User: The target is an SseB family protein from Streptomyces, and the sequence may be only one domain of it. The binder is an 82-residue minibinder.
Target sequence: MKADAANSPTGGVGALARATLAAEIHDLYDGQGDGDRLLAAFRAAALYVPLAESEPACSVETDGVQWLYAFTSTTELKRFARARAETGNDFGWASGRIRYWTVLGSRLLDIAVPAAVTETRTATGIAVDVGGIRQLLMPPVSGVVPDRVAVDLLDLDRT
Starting binder, the first reference: SDDDDIEIELKGDIVTVKRKGKKPISVDVLGLLNKKNRKKMKKAQKAFLKELKGKPKSRKQLDDFEEVMDAIFDFLDRLDDD

Modelled complex:
Amino acid sequence: MKADAANSPTGGVGALARATLAAEIHDLYDGQGDGDRLLAAFRAAALYVPLAESEPACSVETDGVQWLYAFTSTTELKRFARARAETGNDFGWASGRIRYWTVLGSRLLDIAVPAAVTETRTATGIAVDVGGIRQLLMPPVSGVVPDRVAVDLLDLDRT
Amino acid sequence: SDDDDIEIELKGDIVTVKRKGKKPISVDVLGLLNKKNRKKMKKAQKAFLKELKGKPKSRKQLDDFEEVMDAIFDFLDRLDDD
């Protein structure tokens, strides 16, 4: 099972990759961050991605940049979901059930972001650990997302 | 000036920054509404953007996004003073 890959002996490798990303973000907060190491750690990490019904949840607005949510642990995911349920904008999570996928950061950046741009015609970044003490926004710029969907390099039909 | 160039709207947990001649940018500020963590988060986010400025393709985009983030943090700080 692919969930076993996240929770099996190789899931131990997966847990290490998430721990490495969390440590890189922690180093950033401590003034010792390295953008290249953090980006590499993100791409190697299997992140928890909450679902709104059957699709990844995002910070949808009518215009501008939207954000796909990704979490370095289920603790961070649960904290976010609880905060959303309290504000009444929770994507159906008030029932106490949070559906999610485990997705490699490389797949989020290289596949999910472009797919979201195509589907919504909205520039798309990644918001990591929103609602936690070490959240991070990964903007849709060159060097983070593929160039074809980077905000300043993309001719989006949004005029 | 800043007043002519930037408009900021908070709606729930989403801040939208509107800049003259540019597409609006919406940011989820759920964790940033917590005043006691905001200073650390501001520093960390700016540090991440600074670490990316060494990439030639993204320099303008990063400067642009950094401007938006500065505006958001300033806006949230003003809300707390009220």
């Amino acid at each position: 099972m692919k969930a076993d890959a996240a929770n099996s002996p190789t899931g131990g490798v997966g847990a290490l990759a998430r721990a490495t990303l969390a440590a890189e973000i922690h180093d950033l907060y401590d003034g010792q961050g390295d953008g290249d190491r953090l980006l590499a750690a993100f791409r190697a990490a299997a992140l928890y991605v909450p679902l709104a019904e059957s699709e990844p949840a995002c910070s949808v607005e009518t215009d501008g940049v939207q954000w796909l949510y990704a979490f370095t642990s289920t603790t961070e995911l649960k904290r976010f979901a609880r905060a959303r349920a309290e504000t009444g904008n929770d994507f159906g999570w008030a029932s106490g059930r949070i559906r999610y996928w485990t997705v490699l950061g490389s797949r989020l950046l290289d596949i999910a972001v472009p797919a979201a741009v195509t589907e919504t015609r909205t520039a798309t970044g990644i918001a990591v650990d929103v609602g936690g003490i070490r959240q991070l926004l990964m903007p849709p710029v060159s060097g983070v997302v593929p160039d074809r969907v980077a905000v300043d390099l993309l001719d989006l039909d949004r005029t | 000036s800043d007043d002519d160039d930037i408009e900021i709207e908070l709606k729930g947990d989403i801040v939208t920054v509107k800049r003259k001649g540019k597409k609006p940018i919406s940011v989820d500020v759920l964790g940033l509404l917590n005043k006691k963590n905001r200073k650390k988060m501001k520093k960390a986010q700016k540090a991440f953007l600074k670490e990316l400025k060494g990439k030639p393709k993204s320099r303008k985009q990063l400067d642009d996004f950094e401007e938006v983030m500065d505006a958001i943090f300033d806006f949230l700080d003003r809300l707390d003073d009220d």
Structures and outcomes here are computed, not measured: each verdict on binding comes from how a structure prediction model rated the modelled interface. The first round is K57R. What does Lys57 do, and what does the mutation change?

Model: Lys57 sits in the loop between the binder's two helices and forms a salt bridge with the target's Asp147. K57R keeps the positive charge on a larger side chain. It scores level with the reference, which stays. Arg57 only grazes Asp147, while the binder's Ile25 picks up the target's Leu153. Keeping the charge may matter less here than how well the side chain settles.

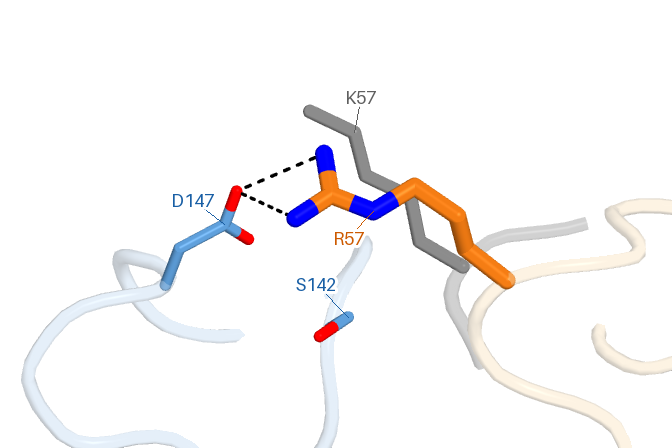
K57R, with the old side chain in gray, the new one in orange and the target's Ser142 and Asp147 in blue. Here and below, any dashes link polar atoms that lie close in one sampled model; the text counts only contacts that most of the models share.

User: Next is E51V, on helix 1. What is at stake there?

Model: The side chain of Glu51 hydrogen-bonds to the backbone of the target's Gly35 and packs against that residue. Valine cannot make that bond, but it can offer a greasy surface. The prediction puts the two designs side by side, so the reference is unchanged. Val51 rests on the target's Gly35 and Asp36. Nearby, Phe48 loses the target's Leu28 while Ala47 gains it. The new packing probably offsets the lost hydrogen bond.

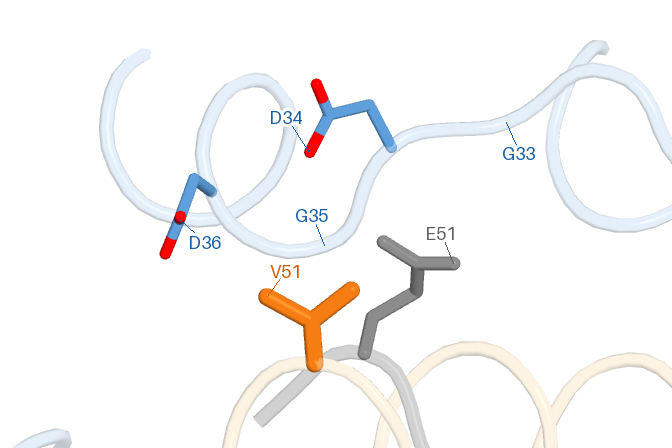
E51V beside the target's Gly33, Asp34, Gly35 and Asp36.

User: Then two mutations on helix 2 together, K60R and Q61N. What were those residues touching?

Model: Lys60 has no steady contact with the target. Gln61 packs on the target's Val141 and Asp152, and its side chain hydrogen-bonds to the backbone of Ser142. The pair ranks about equal to the reference, so neither mutation is carried forward. Arg60 still finds no partner, and the shorter Asn61 keeps only Asp152. That suggests the extra contacts of Gln61 count for little, though the two changes were not separated.

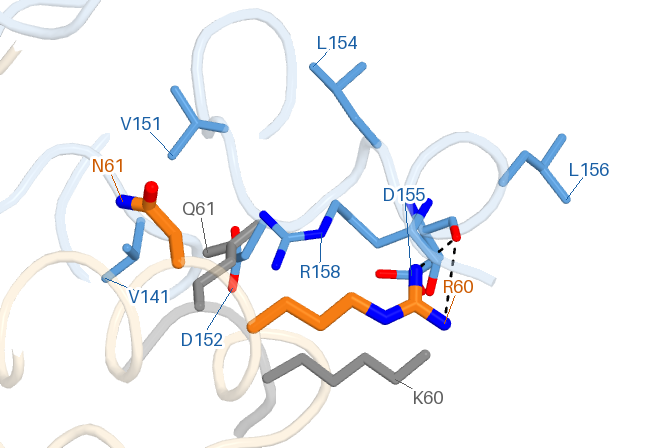
K60R and Q61N near the target's Val141, Val151, Asp152, Leu154, Asp155, Leu156 and Arg158.

User: Now K23L with P56V, both in loops. Did the original residues contribute anything?

Model: Neither Lys23 nor Pro56 has a steady contact with the target, so both positions are open to something new. The double mutant comes out ahead in the prediction and becomes the reference, carrying K23L and P56V. Leu23 now packs on the target's Gly64, and Val56 on its Val141. Elsewhere, Phe48 reaches Pro139, Lys55 reaches Leu39, and the backbone of Lys57 hydrogen-bonds to Ser142. A likely reason is that nonpolar side chains have replaced idle ones at the edge of the interface, but the credit can't be divided between the two.

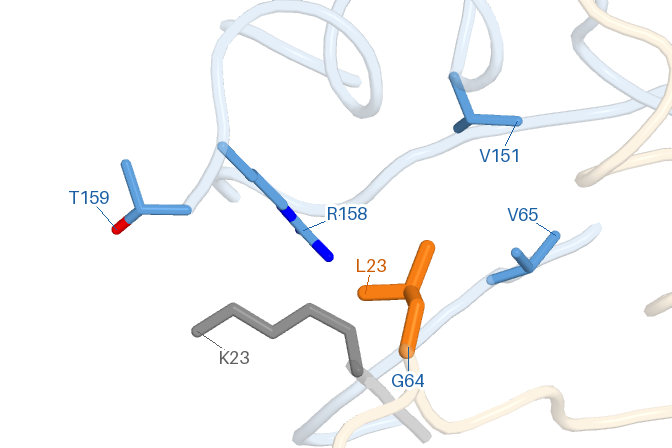
K23L near the target's Gly64, Val65, Val151, Arg158 and Thr159.

User: On that new reference, Q45Y and Q61N come together. What do the two glutamines do now?

Model: On helix 1, the side chain of Gln45 hydrogen-bonds to the backbone of the target's Leu137 and packs on the same residue. Gln61 packs on the target's Val151 and Asp152 and hydrogen-bonds to Asp155. The double mutant is predicted to bind far more weakly, and the reference stays. Tyr45 packs on Leu136 and Leu137 but makes no hydrogen bond. Asn61 keeps its packing and bonds to the backbone of Val151 instead. Asn37, Met41 and Phe48 each lose a target contact. The bulk of Tyr45 is the likelier culprit, since Asn61 stays well engaged, but this round doesn't isolate it.

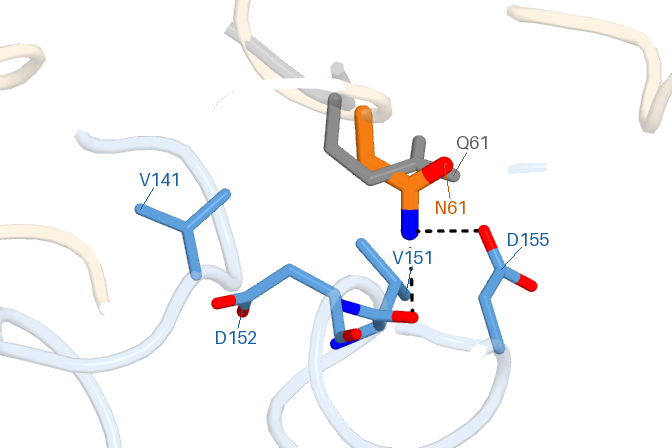
Q61N near the target's Val141, Val151, Asp152 and Asp155.

User: F65W swaps one aromatic for a larger one on helix 2. What surrounds Phe65?

Model: Phe65 is buried among the target's Val65, Trp67, Pro139, Pro140, Val141 and Val151. The tryptophan version ranks lower than the reference and is dropped. Trp65 holds on to the first four of those residues but loses Val141 and Val151, and the binder's Ile25 lets go of the target's Val65. The pocket seems already filled by phenylalanine, with little room for a bigger ring system.

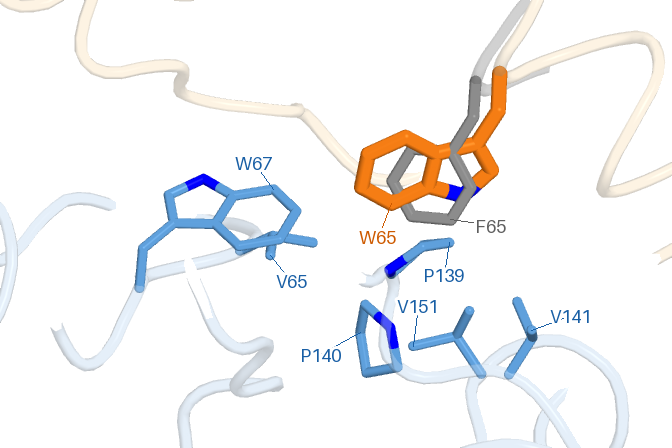
F65W among the target's Val65, Trp67, Pro139, Pro140, Val141 and Val151.

User: What about N37D, at the start of the interface on helix 1?

Model: Asn37 packs on the target's Ile133. Aspartate is about the same size but adds a negative charge. The result is a tie, and the reference stands. Asp37 has no steady contact, and Met41 also loses Ile133. A charged group gains nothing from a greasy neighbor like Ile133, yet the contact it gave up appears to have been worth little.

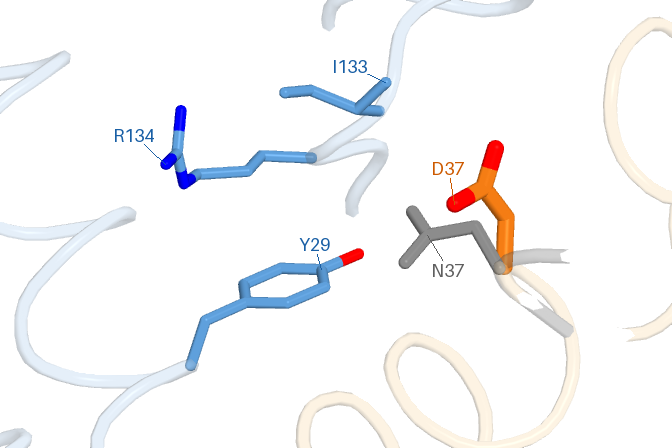
N37D near the target's Tyr29, Ile133 and Arg134.

User: P24E puts a charge in the loop before the binder's strand 3. What does Pro24 hold?

Model: Pro24 packs on the target's Asp63 and Gly64, and its backbone shares a hydrogen bond with the backbone of Val65. The mutant scores neither above nor below the reference, which is kept. Glu24 loses the packing but retains the backbone bond. That bond doesn't depend on the side chain, which may be why the swap is tolerated; a negative charge near Asp63 has no obvious benefit.

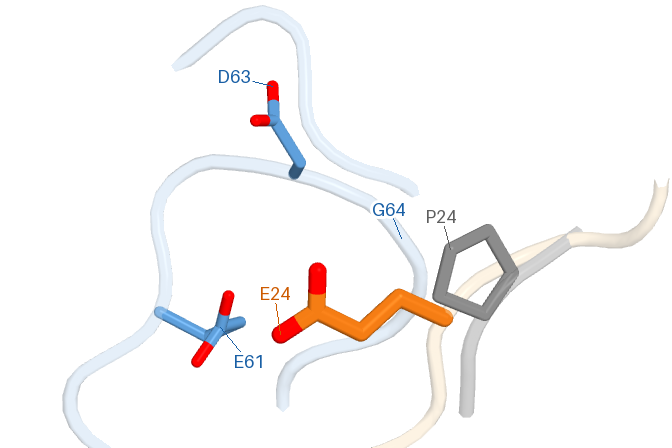
P24E near the target's Glu61, Asp63 and Gly64.

User: Back to position 37, this time N37G. Does removing the side chain altogether matter?

Model: The contact in question is again Asn37 against the target's Ile133, and glycine has no side chain to make it. Once more the prediction shows no real difference, so Asn37 remains in the reference. Gly37 touches nothing steadily. With both aspartate and glycine tolerated, the asparagine contact looks dispensable.

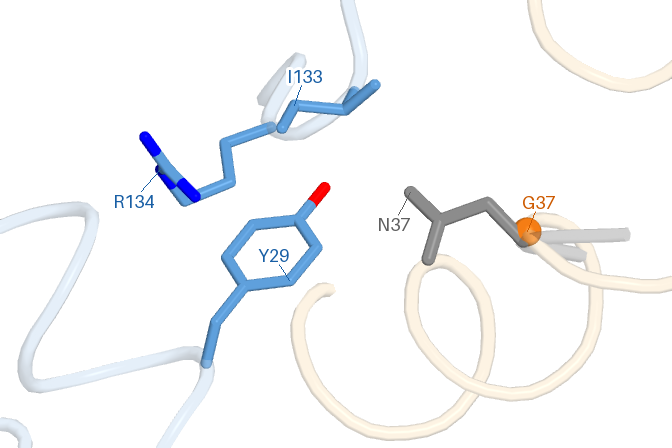
N37G near the target's Tyr29, Ile133 and Arg134.

User: Next, D13M and L23F together. What are Asp13 and Leu23 doing in the reference?

Model: Asp13, in a loop, hydrogen-bonds to the target's Thr87, and Leu23 packs on Gly64. The pair ranks on a par with the reference, and neither change is adopted. Met13 swaps the hydrogen bond for packing on Thr87, while Phe23 finds no steady contact. Ser26 gains the target's Thr62, but Ser58 loses its backbone hydrogen bond to Asp152 and Phe65 loses Pro139. Phenylalanine may simply be too large to settle where leucine did.

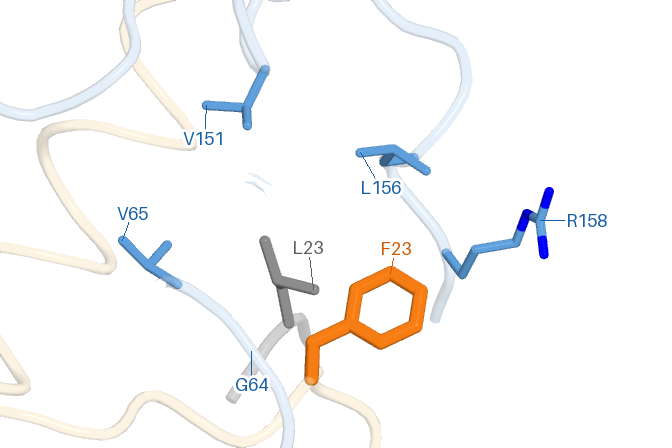
L23F near the target's Gly64, Val65, Val151, Leu156 and Arg158.

User: And L32T with Q61Y?

Model: Leu32, in a loop, only grazes the target's Gln135. Gln61 packs on Val151 and Asp152 and hydrogen-bonds to Asp155. Together the mutations leave the ranking essentially where it was, and the reference holds. Thr32 touches nothing steadily. Tyr61 trades its polar contacts for packing on the target's Val65, Val141 and Val151. Ile25, Phe48 and Ser58 each lose a contact, which may cancel what the aromatic ring gains.

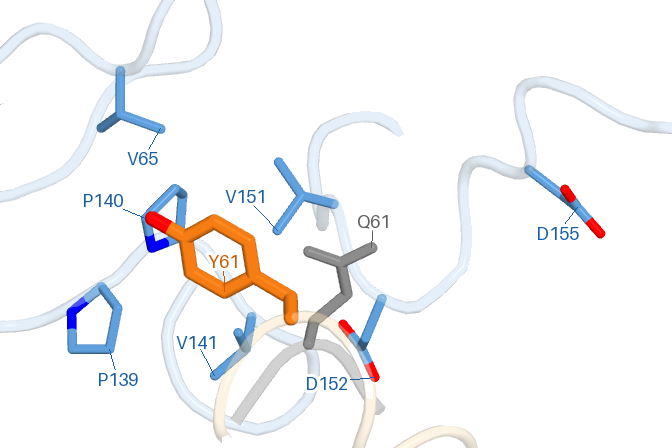
Q61Y near the target's Val65, Pro139, Pro140, Val141, Val151, Asp152 and Asp155.

User: M41L and K57Y come next. What do those positions contribute?

Model: On helix 1, Met41 packs on the target's Tyr29, Ile133 and Gln135. The backbone of Lys57 hydrogen-bonds to Ser142 and Asp152, and the residue packs on Leu153. The double mutant is a match for the reference, so nothing is carried forward. Leu41 loses Ile133. Tyr57 keeps the backbone bond to Asp152, loses the one to Ser142, and adds packing on Leu156. Gains and losses seem to balance.

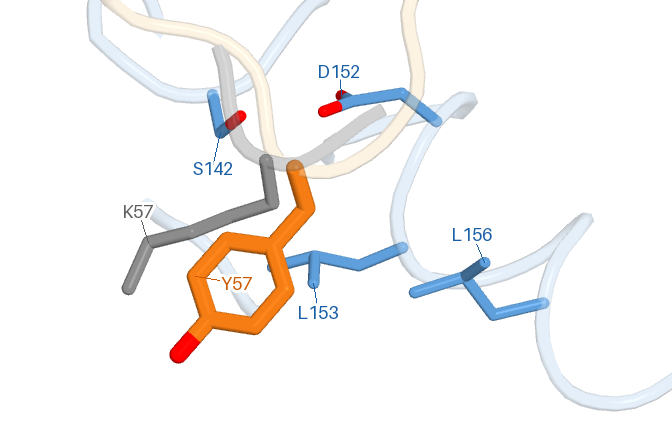
K57Y near the target's Ser142, Asp152, Leu153 and Leu156.

User: L30I and L49E are paired next. One is subtle, the other drastic. What do the leucines touch?

Model: Leu30, in the loop after strand 3, packs on the target's Phe80, Ala83, Arg84, Val130 and Gly131. Leu49, on helix 1, packs on Pro139. The pair scores above the reference and replaces it, so L30I and L49E are carried forward. The contacts don't explain this: Ile30 keeps only Phe80, Ala83 and Arg84, Glu49 touches nothing steadily, and Met41 and Phe48 each lose a neighbor. Which mutation helps is also unresolved.

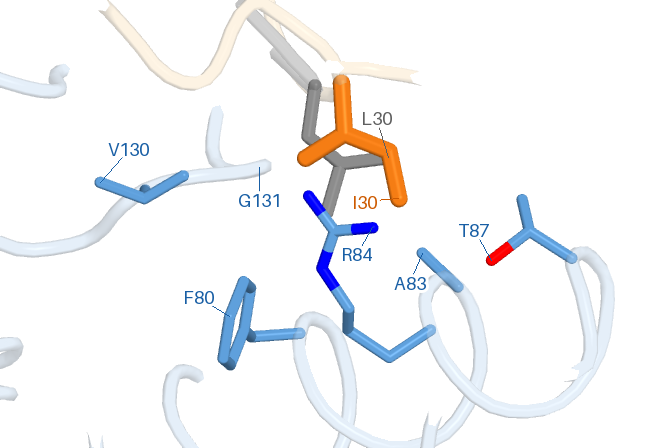
L30I near the target's Phe80, Ala83, Arg84, Thr87, Val130 and Gly131.

User: On the updated reference, M41Q replaces a greasy side chain with a polar one. What does Met41 have to lose?

Model: Met41 now packs on the target's Tyr29, Gln135 and Leu137. Glutamine is predicted to bind more tightly, and M41Q joins the reference. Gln41 keeps Tyr29, and its side chain hydrogen-bonds to the backbone of Gly132 and Ile133. Glu51 also gains packing on Asp34. As this is a single mutation, the gain belongs to it, probably because the target's exposed backbone here can pair with a polar side chain.

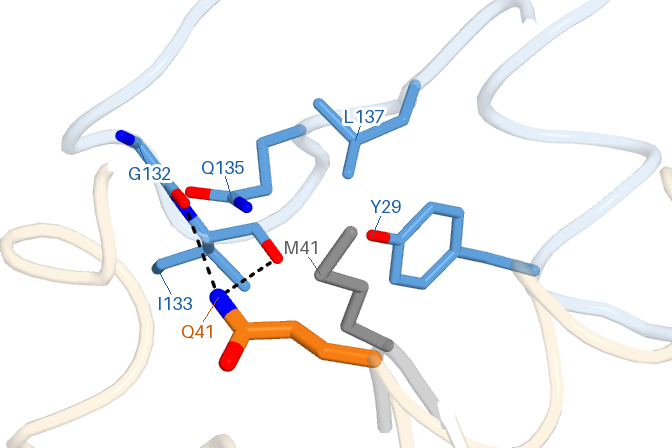
M41Q near the target's Tyr29, Gly132, Ile133, Gln135 and Leu137.

User: Now D13L with V56M. What could they disturb?

Model: Asp13 hydrogen-bonds to the target's Thr87, and Val56 packs on Val141. The double mutant comes out behind in the prediction, so the reference is kept. Leu13 packs on Thr87 without the hydrogen bond, and Met56 touches both Val141 and Asp152. Glu51 loses Asp34, and the backbone of Lys57 loses its bond to Asp152. Those losses may outweigh the added packing, but the round can't say which mutation is responsible.

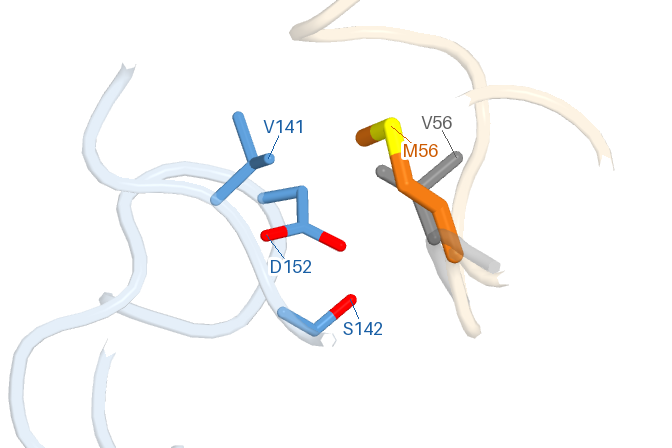
V56M near the target's Val141, Ser142 and Asp152.

User: I30Y and Q45V are next. Both positions have come up before. What is there now?

Model: Ile30 packs on the target's Phe80, Ala83 and Arg84. Gln45 still has its side-chain hydrogen bond to the backbone of Leu137, plus packing there. This pair ranks much lower than the reference and is rejected. Tyr30 touches only Ala83 and Gly131, and Val45 touches nothing steadily. Leu23, Leu32 and Ala44 also lose contacts. Tyrosine may be too bulky at 30, and valine cannot replace glutamine's hydrogen bond, but their shares of the damage are unknown.

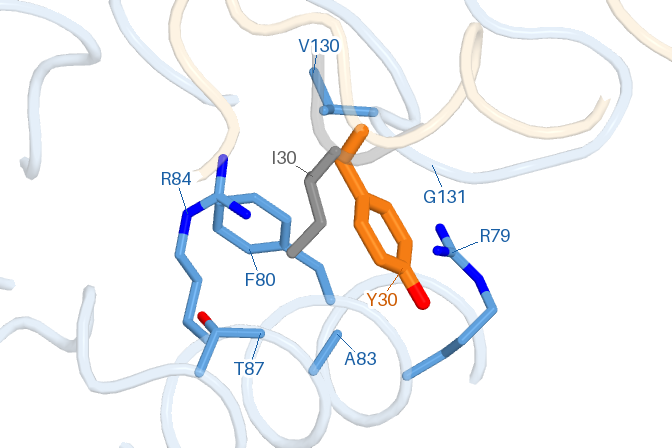
I30Y near the target's Arg79, Phe80, Ala83, Arg84, Thr87, Val130 and Gly131.

User: What about S58A together with F65L?

Model: The backbone of Ser58 hydrogen-bonds to the target's Asp152, while Phe65 packs on Trp67, Leu137 and Pro139. The double mutant falls far below the reference, which stays. Ala58 packs on Val141 and Asp152 but loses the backbone bond, and Leu65 keeps only Pro139. Several neighbors shift as well. Leucine's smaller, non-aromatic side chain probably fills the pocket poorly, though S58A may share the blame.

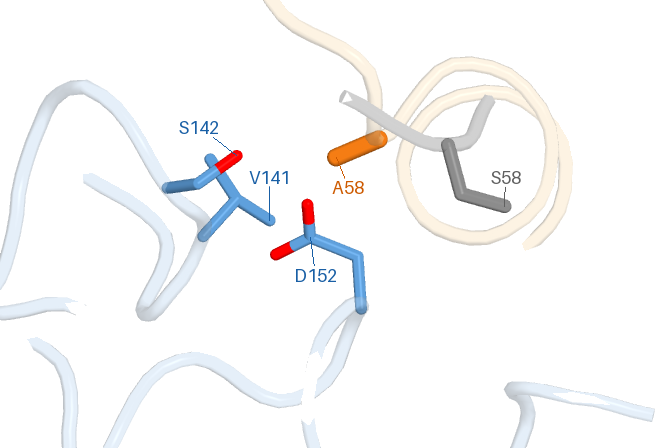
S58A near the target's Val141, Ser142 and Asp152.

User: And D13Q with I30W?

Model: Asp13 offers its hydrogen bond to the target's Thr87, and Ile30 its packing on Phe80, Ala83 and Arg84. The pair is predicted to bind more weakly, leaving the reference as it was. Gln13 only grazes Thr87. Trp30 packs on Phe80, Ala83, Val130 and Gly131 but loses Arg84, and Asp28 no longer packs on Tyr69. The large ring may crowd this site, though the loss at 13 could contribute.

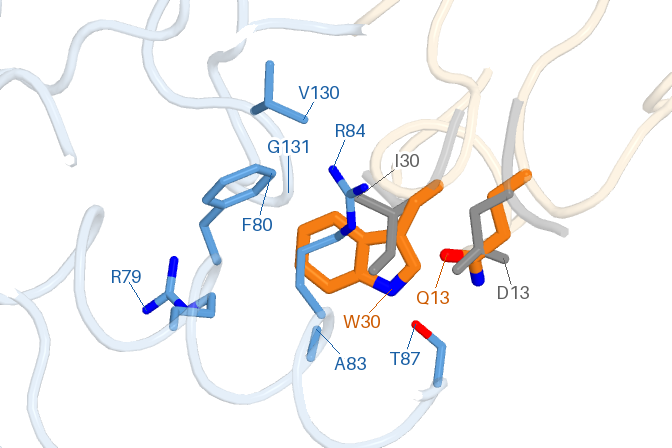
D13Q and I30W near the target's Arg79, Phe80, Ala83, Arg84, Thr87, Val130 and Gly131.

User: Which design stands at the end, and what does this target want from a binder?

Model: The best design is the reference after M41Q. It carries K23L, P56V, L30I, L49E and M41Q, and is predicted to bind far more tightly than the start.
Final sequence: SDDDDIEIELKGDIVTVKRKGKLPISVDVIGLLNKKNRKKQKKAQKAFEKELKGKVKSRKQLDDFEEVMDAIFDFLDRLDDD

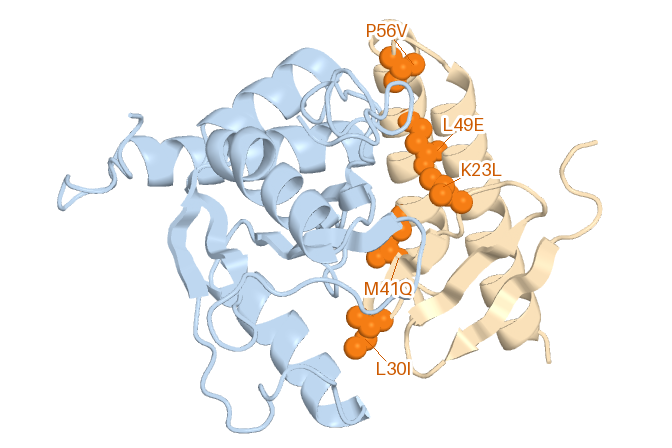
The whole final complex, target pale blue and binder pale orange, with the side chains that differ from the start as orange spheres.

The predictions favor a phenylalanine at 65, set against the target's Trp67, Leu137 and Pro139. Tryptophan alone ranks lower, and leucine fares badly in a pair. At 45 they favor glutamine, which both packs on Leu137 and bonds to its backbone; tyrosine and valine each appear in a pair that drops sharply. At 41, glutamine is the clearest gain, reaching the backbone of Gly132 and Ile133.

Position 30 seems to want a mid-sized greasy side chain against Phe80 and Ala83. Isoleucine arrived in a winning pair, while tyrosine and tryptophan sit in losing ones. Small nonpolar residues at 23 and 56 look useful, though they were only credited together. Asp13 is best left alone: methionine was tolerated in a pair, but leucine and glutamine came with losses.

Positions 24, 37, 51 and 57 look forgiving, as does 61 with more doubt, so they are reasonable places to adjust other properties. Asp28, facing Arg84, and Lys55, facing Asp36, make charge pairs that were never tested; keeping them is the cautious choice. Above all, avoid oversized rings where the fit is already snug, and avoid giving up a side-chain hydrogen bond to the target's backbone without something to replace it.